Q: The target is thioredoxin from Arachis, with this sequence: MCGTAITEINETQFNDTVLKANRSVLVEFVANWCGPCRLISPTMESLTQEYEDRLTVTKVDHDANPRLIEEYKVYELPTLIHFKNGQEVPESRRESAITKVKLKDYVDALLESISIS

The starting binder is this nanobody: QVQLVESGGGLVQAGGSLRLSCAASGSTSSINNRGWYRQAPGKERELVAAIYSDGGIIYADSVKGRFTISRDNAKNTVYLQMNSLKPEDTAVYYCNFKDLYYGTGRVRIYPYWGKGTPVTVSS

Predicted structure:
């Protein structure tokens, strides 16, 4: 493995890692019992490596982080939410496993819409 | 609608034991995940233990070897045996049952929560 594993964070790390970040953060909500989450796992690892210089990718375990689940209303897995400037980016949610091509299109579109010099 | 009622909390000295119970009322035919969470004063709610329909069990690192989760399906009840209690275990303990519904490329989760049972561990 090239060492691009997605960092798992918890509720105590969320503010500093996601909300106070100086760059875009893509948060993947998952669970180890979630079959669909496993289907997209290789794609998420590849995405993390490819977009390392523009995007931080993190994951949050559903069962271990009840406050985040309630706050962001995460009742389907996998769920992807994009954060920028301390806020969830409007209409950024993706709620299901998708192909690598569609995931890259999604990320590219989001990064273009919020480009910073 | 499922309702969850916790019992068995109270005051105990460090080193002591308590057994929590969570009884479910209503239809639980689609419940797949059953667990215990806790929230200490000034802290966020955290997972303590969960037991799944397939028999899988997880524990928080802070309670491994001291706490045991179990269930009685006939009574729709889940238990938490808490041994070797420490002051750091002081919290309100909440029961959580989750319905899981699998769809194409996703799983939907419906959580049910109890109102909590307080546990105080004195030094």
């Amino acid at each position: 493995m090239c060492g691009t594993a997605i960092t798992e964070i918890n509720e105590t790390q969320f503010n500093d890692t996601v909300l106070k970040a100086n760059r875009s953060v893509l948060v993947e909500f998952v669970a180890n019992w979630c079959g669909p989450c496993r289907l997209i796992s290789p794609t998420m690892e590849s995405l993390t490596q490819e977009y390392e210089d523009r995007l931080t990718v993190t994951k949050v375990d559903h069962d271990a982080n009840p406050r985040l689940i309630e706050e962001y209303k995460v009742y389907e897995l996998p769920t992807l939410i994009h954060f920028k400037n301390g806020q969830e980016v409007p209409e950024s949610r993706r709620e299901s496993a998708i192909t690598k091509v569609k995931l890259k299109d999604y990320v590219d579109a989001l990064l273009e819409s919020i480009s910073i010099s | 609608q499922v309702q969850l009622v916790e019992s068995g909390g109270g005051l105990v000295q460090a080193g002591g034991s308590l057994r929590l119970s969570c009884a479910a009322s209503g239809s639980t035919s689609s419940i797949n995940n059953r667990g215990w969470y806790r929230q200490a004063p000034g802290k966020e709610r955290e997972l303590v233990a969960a037991i799944y329909s397939d028999g899988g069990i997880i524990y928080a690192d802070s309670v491994k070897g001291r706490f045991t989760i179990s269930r009685d399906n006939a009574k729709n009840t889940v238990y938490l045996q808490m041994n070797s209690l420490k002051p750091e275990d002081t919290a309100v303990y909440y029961c959580n049952f989750k319905d899981l519904y699998y769809g194409t490329g996703r799983v939907r989760i419906y959580p049910y929560w109890g109102k909590g049972t307080p546990v105080t561990v004195s030094s």

A: All structures and binding outcomes here are computed predictions rather than measurements.

Q: With each chain numbered sequentially, what does Ile57→Thr in the binder's CDR2 do?

A: It is predicted to make little difference, so the starting design remains the incumbent, the design to beat. Neither isoleucine nor threonine touches the target consistently. Elsewhere, binder Asn33 gains a hydrogen bond to target Asp63, while binder Tyr37 stops packing against that aspartate.

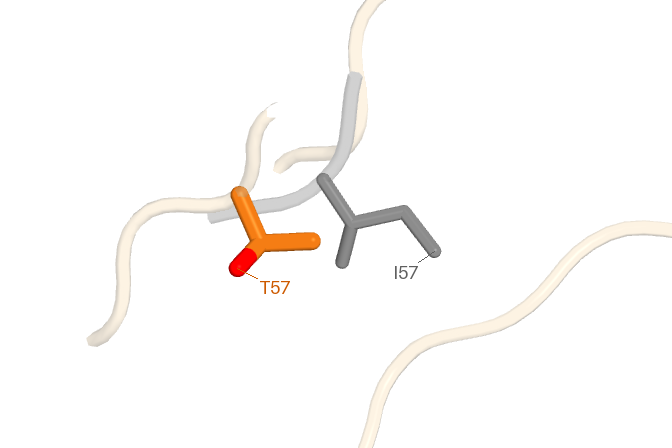
Binder Ile57→Thr is shown with the old side chain gray and the new one orange; target residues, blue in close-ups, are too distant to appear. Each close-up shows one of several predicted models, with close polar atoms joined by dashes; the description keeps to bonds found in a majority of the models.

Q: What about Arg106→Ser in the binder's CDR3?

A: This variant is superior by the score and becomes the incumbent. Arginine lies against target Glu76 and Ser96 and forms a salt bridge with Glu76. Serine keeps both neighbors and trades the bridge for a hydrogen bond. The backbone of binder Thr104 also gains a hydrogen bond to Ser96, and packing against Glu76 passes from binder Arg108 to Ile109. The benefit may come from how the surrounding loop settles.

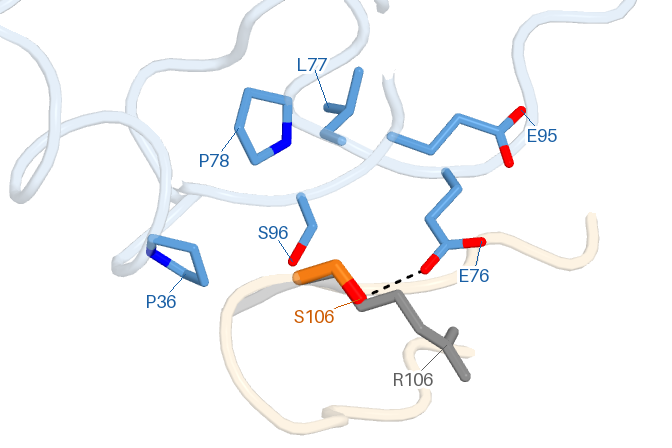
Binder Arg106→Ser is shown with target residues including Glu76, Leu77 and Ser96.

Q: How does binder Arg108→Pro fare in the same loop?

A: It is predicted to destabilize the complex greatly and is discarded. Arginine only grazes target Tyr75 and Glu76, while proline rests against Glu76. However, binder Thr104 loses its bond to target Ser96, binder Ser106 its packing against Glu76, and binder Val107 its contact with target Leu77. Proline's ring restricts the backbone, which probably displaces these neighbors.

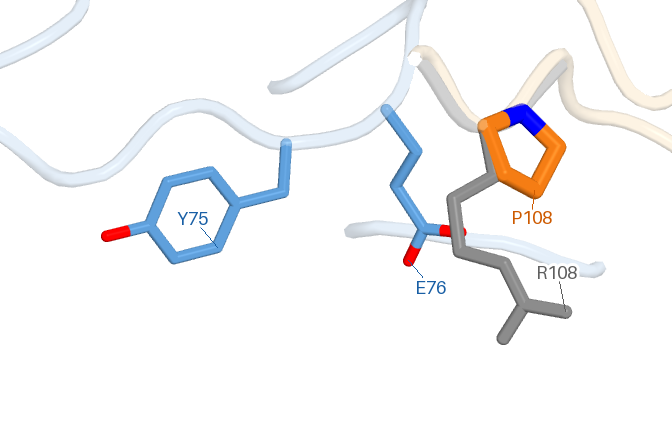
Binder Arg108→Pro appears beside target Tyr75 and Glu76.

Q: And the adjacent binder substitution, Ile109→Met?

A: Predicted binding is much weaker, so isoleucine stays. It nestles among target Trp33, His62, Tyr75, Glu76 and Leu77, with a main-chain hydrogen bond to Tyr75. Methionine preserves that bond but gives up Glu76 and Leu77, and binder Val107 also loses Leu77. Both side chains are hydrophobic, which suggests that isoleucine's branched shape matters.

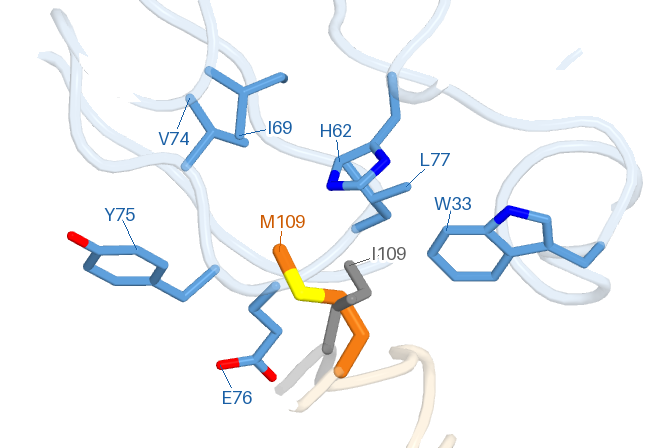
Binder Ile109→Met is shown among target residues including Trp33, His62, Tyr75 and Leu77.

Q: What happens with Lys98→Arg, near the start of the binder's CDR3?

A: The variant is inferior by the score, and the incumbent stands. Lysine touches target His62 and forms a salt bridge with Asp63. Arginine does both, adding a hydrogen bond to His62 and packing against Asp63. Meanwhile binder Tyr37 loses its packing against Asp63, and binder Ile109 parts from target Glu76. The bulkier charged group may crowd this site despite its added contacts.

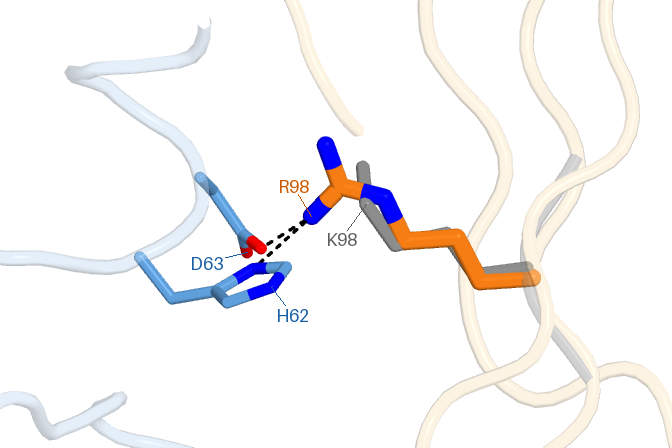
Binder Lys98→Arg appears with target His62 and Asp63.

Q: What does Val107→Gln do in the binder's CDR3?

A: It is predicted to weaken binding and is not kept. Valine sits against target Trp33, Cys34 and Leu77, and its backbone hydrogen-bonds to that of Leu77. Glutamine retains all of this except the packing against Leu77. A longer side chain with a polar amide is probably a poorer match for this hydrophobic patch.

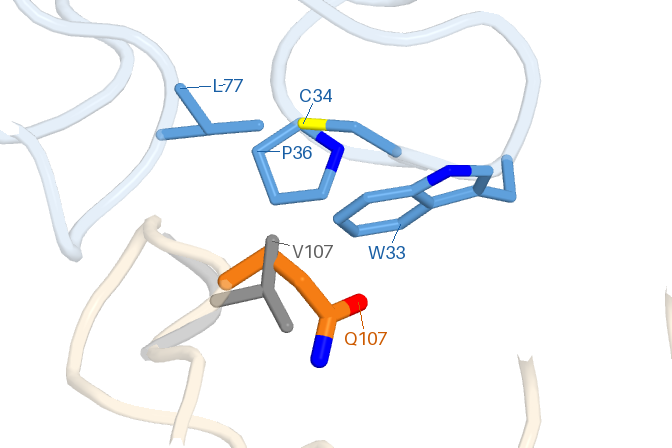
Binder Val107→Gln is shown with target Trp33, Cys34, Pro36 and Leu77.

Q: Returning to binder position 109, what about Ile109→His?

A: The prediction is that it is very harmful, so isoleucine is retained. Histidine still meets target Trp33 and His62 but loses Tyr75, Glu76 and Leu77, including the main-chain bond to Tyr75. Binder Val107 loses its packing against Leu77 too. A flat, polar ring seems unable to fill the space as isoleucine does.

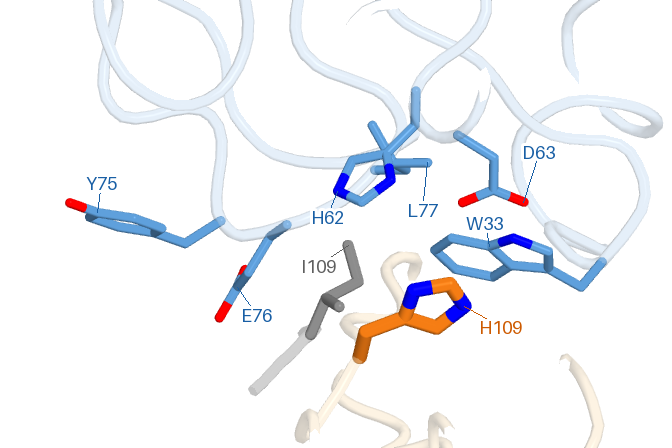
Binder Ile109→His appears among target residues including Trp33, His62, Tyr75 and Leu77.

Q: How does Leu100→Val in the binder's CDR3 compare?

A: It is about level by the score, leaving the incumbent in place. Either side chain touches target Trp33, so a shorter branched hydrophobe appears sufficient. Binder Val107 picks up target Pro36 while binder Ile109 stops packing against target Tyr75 and Glu76, with no clear net effect.

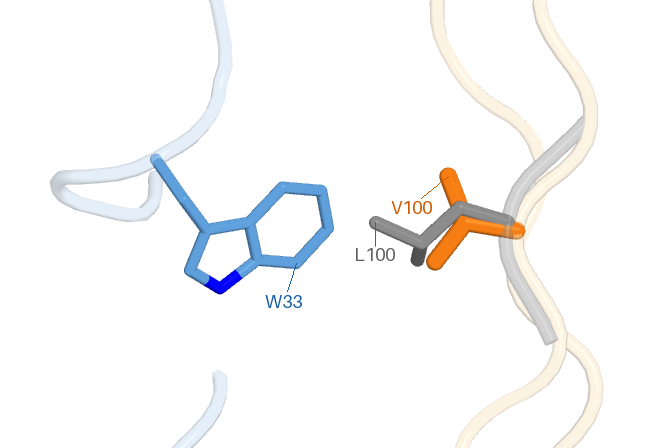
Binder Leu100→Val is shown beside target Trp33.

Q: Over in the binder's CDR1, what comes of Asn32→Trp?

A: It is predicted to be harmless, but offers no gain and is not adopted. Asparagine only brushes target Trp33, whereas tryptophan lies against it. Binder Ile109 also loses contact with target Glu76. A new contact between aromatic residues does not by itself make a better design.

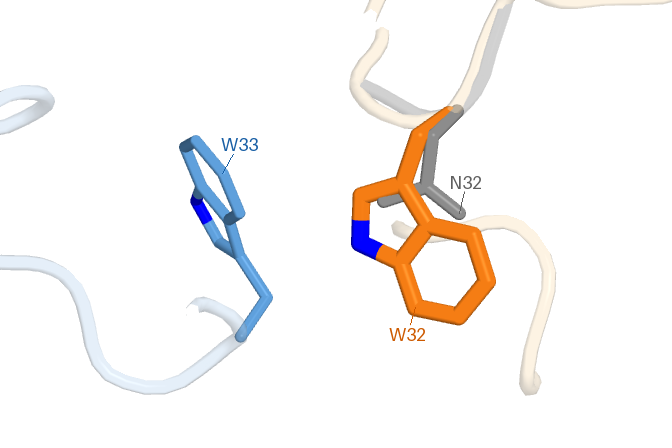
Binder Asn32→Trp appears next to target Trp33.

Q: And Gly105→Ile in the binder's CDR3?

A: This substitution is predicted to stabilize the complex, and it joins Ser106 in a new incumbent. Glycine's backbone hydrogen-bonds to target Ser96 and Ala97. Isoleucine keeps the Ala97 bond and packs against Ser96 instead. Binder Trp113 gains contact with target Pro66, while binder Thr104 and Ile109 let go of target Ser96 and Glu76, respectively. Replacing flexible glycine with a side chain branched near the backbone may steady the loop while adding contact surface.

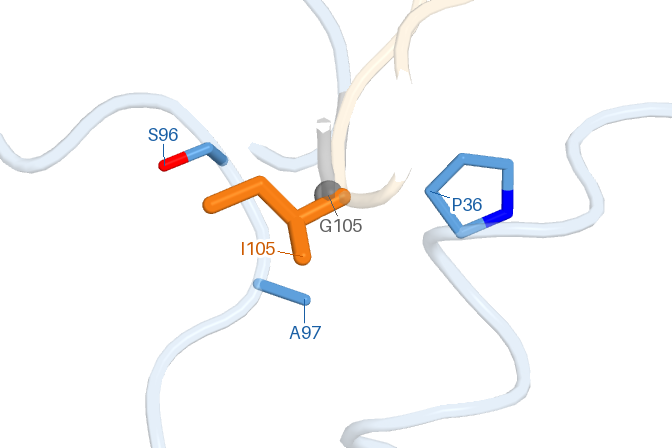
Binder Gly105→Ile is shown with target Pro36, Ser96 and Ala97.

Q: What if that binder position then changes by Ile105→Thr?

A: Predicted binding is essentially unchanged, and Ile105 carries forward. Threonine keeps the main-chain bond to target Ala97 and leans on that residue instead of Ser96. Both side chains branch at the beta carbon, so that shared shape may matter more than hydrophobicity.

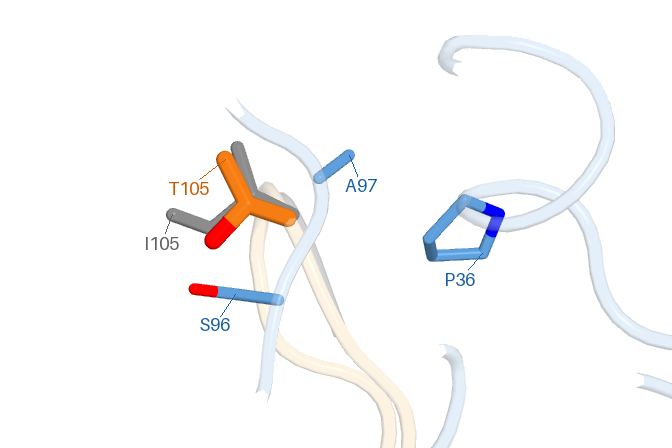
Binder Ile105→Thr appears with target Pro36, Ser96 and Ala97.

Q: What is the effect of Asn33→Ala in the binder's CDR1?

A: It is predicted to be harmful and is dropped. Asparagine only skims target Trp33 and alanine makes no lasting contact, so the direct contacts explain little. In CDR3, though, binder Tyr102 loses target Pro36, and binder Val107 shifts its packing from target Leu77 to Pro36. The asparagine may help hold that loop in position.

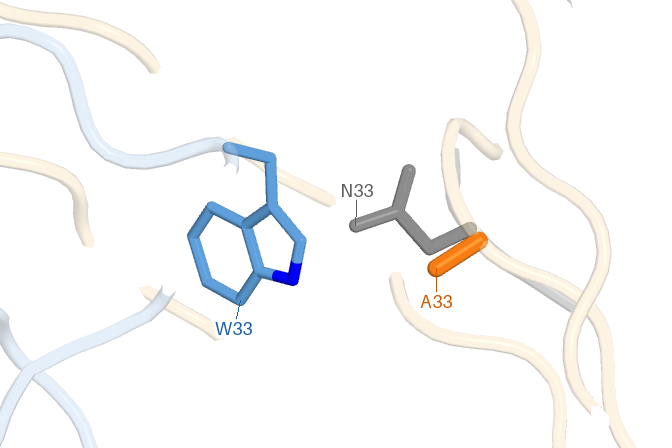
Binder Asn33→Ala is shown near target Trp33.

Q: How about Ser106→Ala in the binder's CDR3?

A: The score hardly separates the two, so serine stays. Alanine still touches target Glu76 and Ser96 but lacks the hydroxyl that hydrogen-bonds to Glu76. That bond therefore looks dispensable, and it is unlikely to explain serine's earlier advantage over arginine.

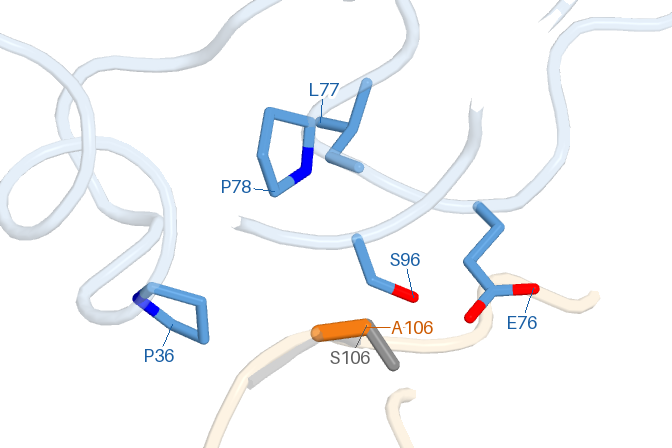
Binder Ser106→Ala appears with target residues including Glu76, Leu77 and Ser96.

Q: With Ile105 now in the binder, how does Ile109→Met fare?

A: It is again far inferior by the score and is rejected. Methionine holds on to target Trp33, His62 and Tyr75, but both it and binder Val107 lose their packing against target Leu77. Binder Leu47 and Tyr102 also come away from target Asp63 and Pro36, respectively. Losing Leu77 in both backgrounds supports the idea of a shape mismatch.

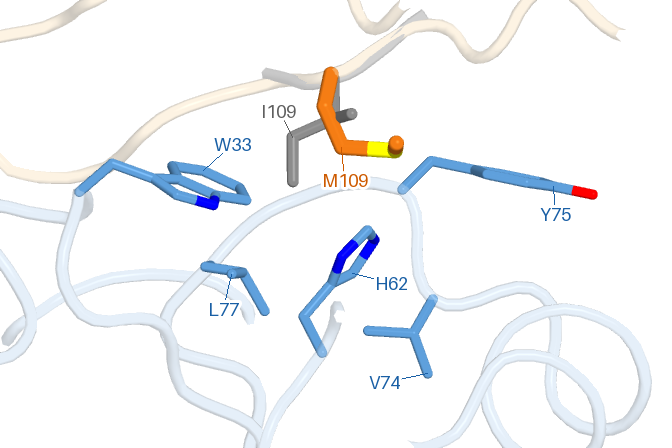
Binder Ile109→Met is shown with target Trp33, His62, Val74, Tyr75 and Leu77.

Q: What does binder Val107→Lys do?

A: It is predicted to destabilize the complex severely, so valine remains. Valine fits against target Trp33, Cys34 and Leu77, but the lysine variant cannot be placed on the target reliably enough to describe its contacts. Burying a long, charged side chain in that nonpolar patch is plausibly costly, in line with the milder setback from glutamine.

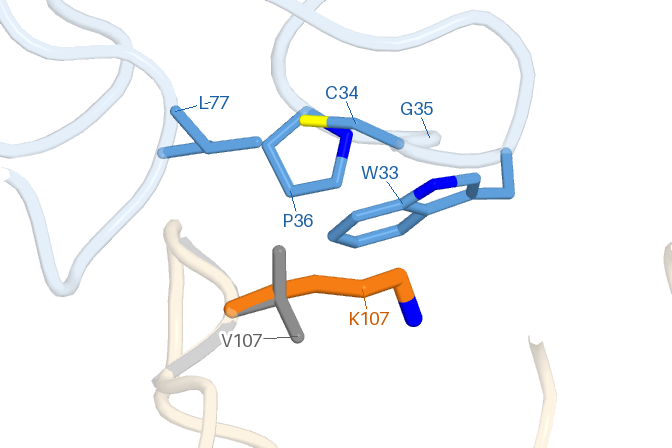
Binder Val107→Lys appears with target residues including Trp33, Cys34 and Leu77.

Q: And Leu100→Met, in the same binder loop?

A: A large loss of binding is predicted, and the incumbent is unchanged. Methionine touches target Trp33 as leucine does. Elsewhere, binder Val107 trades its packing against target Cys34 and Leu77 for Pro36, and binder Trp113 loses target Pro66, although binder Asn33 gains a hydrogen bond to target Asp63. Since valine is tolerated at position 100, the longer, unbranched methionine may be pushing the loop out of place.

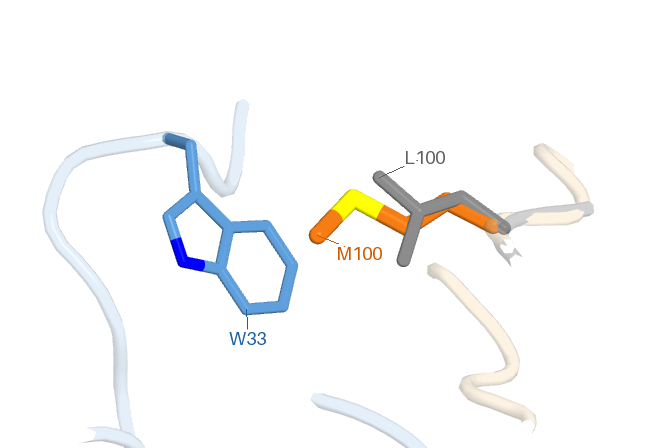
Binder Leu100→Met is shown beside target Trp33.

Q: What about binder Ser106→Lys?

A: It is predicted to be harmless without being helpful, so serine is kept. Lysine contacts target Glu76 and Ser96 and replaces serine's hydrogen bond with a salt bridge to Glu76. These are the contacts arginine makes in the starting design, so neither positive charge nor length alone accounts for arginine's poorer showing. Its guanidinium group may fit badly, or Ile105 may have changed what the position tolerates.

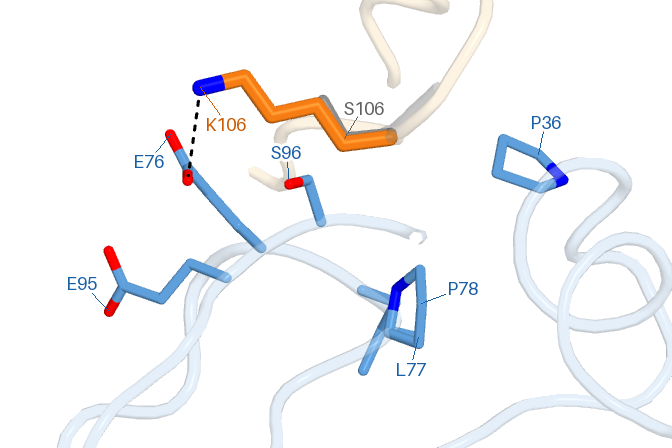
Binder Ser106→Lys appears with target residues including Glu76, Glu95 and Ser96.

Q: Which design is best overall?

A: The variant carrying Arg106→Ser and Gly105→Ile is best. It is far superior to the starting design by the score, and its interface is predicted with confidence. Its sequence is: QVQLVESGGGLVQAGGSLRLSCAASGSTSSINNRGWYRQAPGKERELVAAIYSDGGIIYADSVKGRFTISRDNAKNTVYLQMNSLKPEDTAVYYCNFKDLYYGTISVRIYPYWGKGTPVTVSS

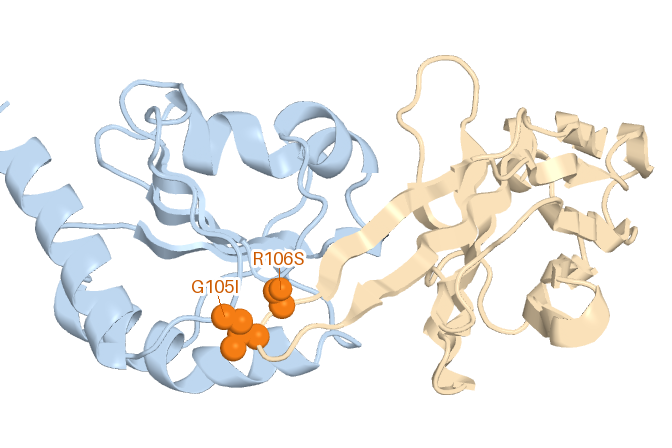
The whole final complex is shown with the target pale blue, the binder pale orange, and the side chains from Gly105→Ile and Arg106→Ser as orange spheres.

Q: What does this target want from a binder?

A: The predictions favor a CDR3 whose backbone hydrogen-bonds to the target's, with binder positions 105, 107 and 109 meeting target Ala97, Leu77 and Tyr75. They favor branched hydrophobic side chains against target Trp33 and Leu77, namely valine at 107 and isoleucine at 109. Lost packing between position 107 and Leu77 recurs in most of the inferior variants, even when the substitution lies elsewhere.

Around that core, the favored binder has isoleucine or threonine at 105, leucine or valine at 100, and lysine at 98 to pair with target Asp63. Position 106 accepts serine, alanine or lysine. Binder Tyr37, Leu47 and Tyr52 also meet Asp63, and binder Glu44 forms a salt bridge with target Arg67, though no variant tests these positions.

In the binder, the predictions argue against glutamine or lysine at 107, histidine at 109, methionine at 100 or 109, proline at 108, arginine at 98 or 106, and glycine at 105. They also favor keeping Asn33, which has little contact with the target yet may support the loop that carries the interface.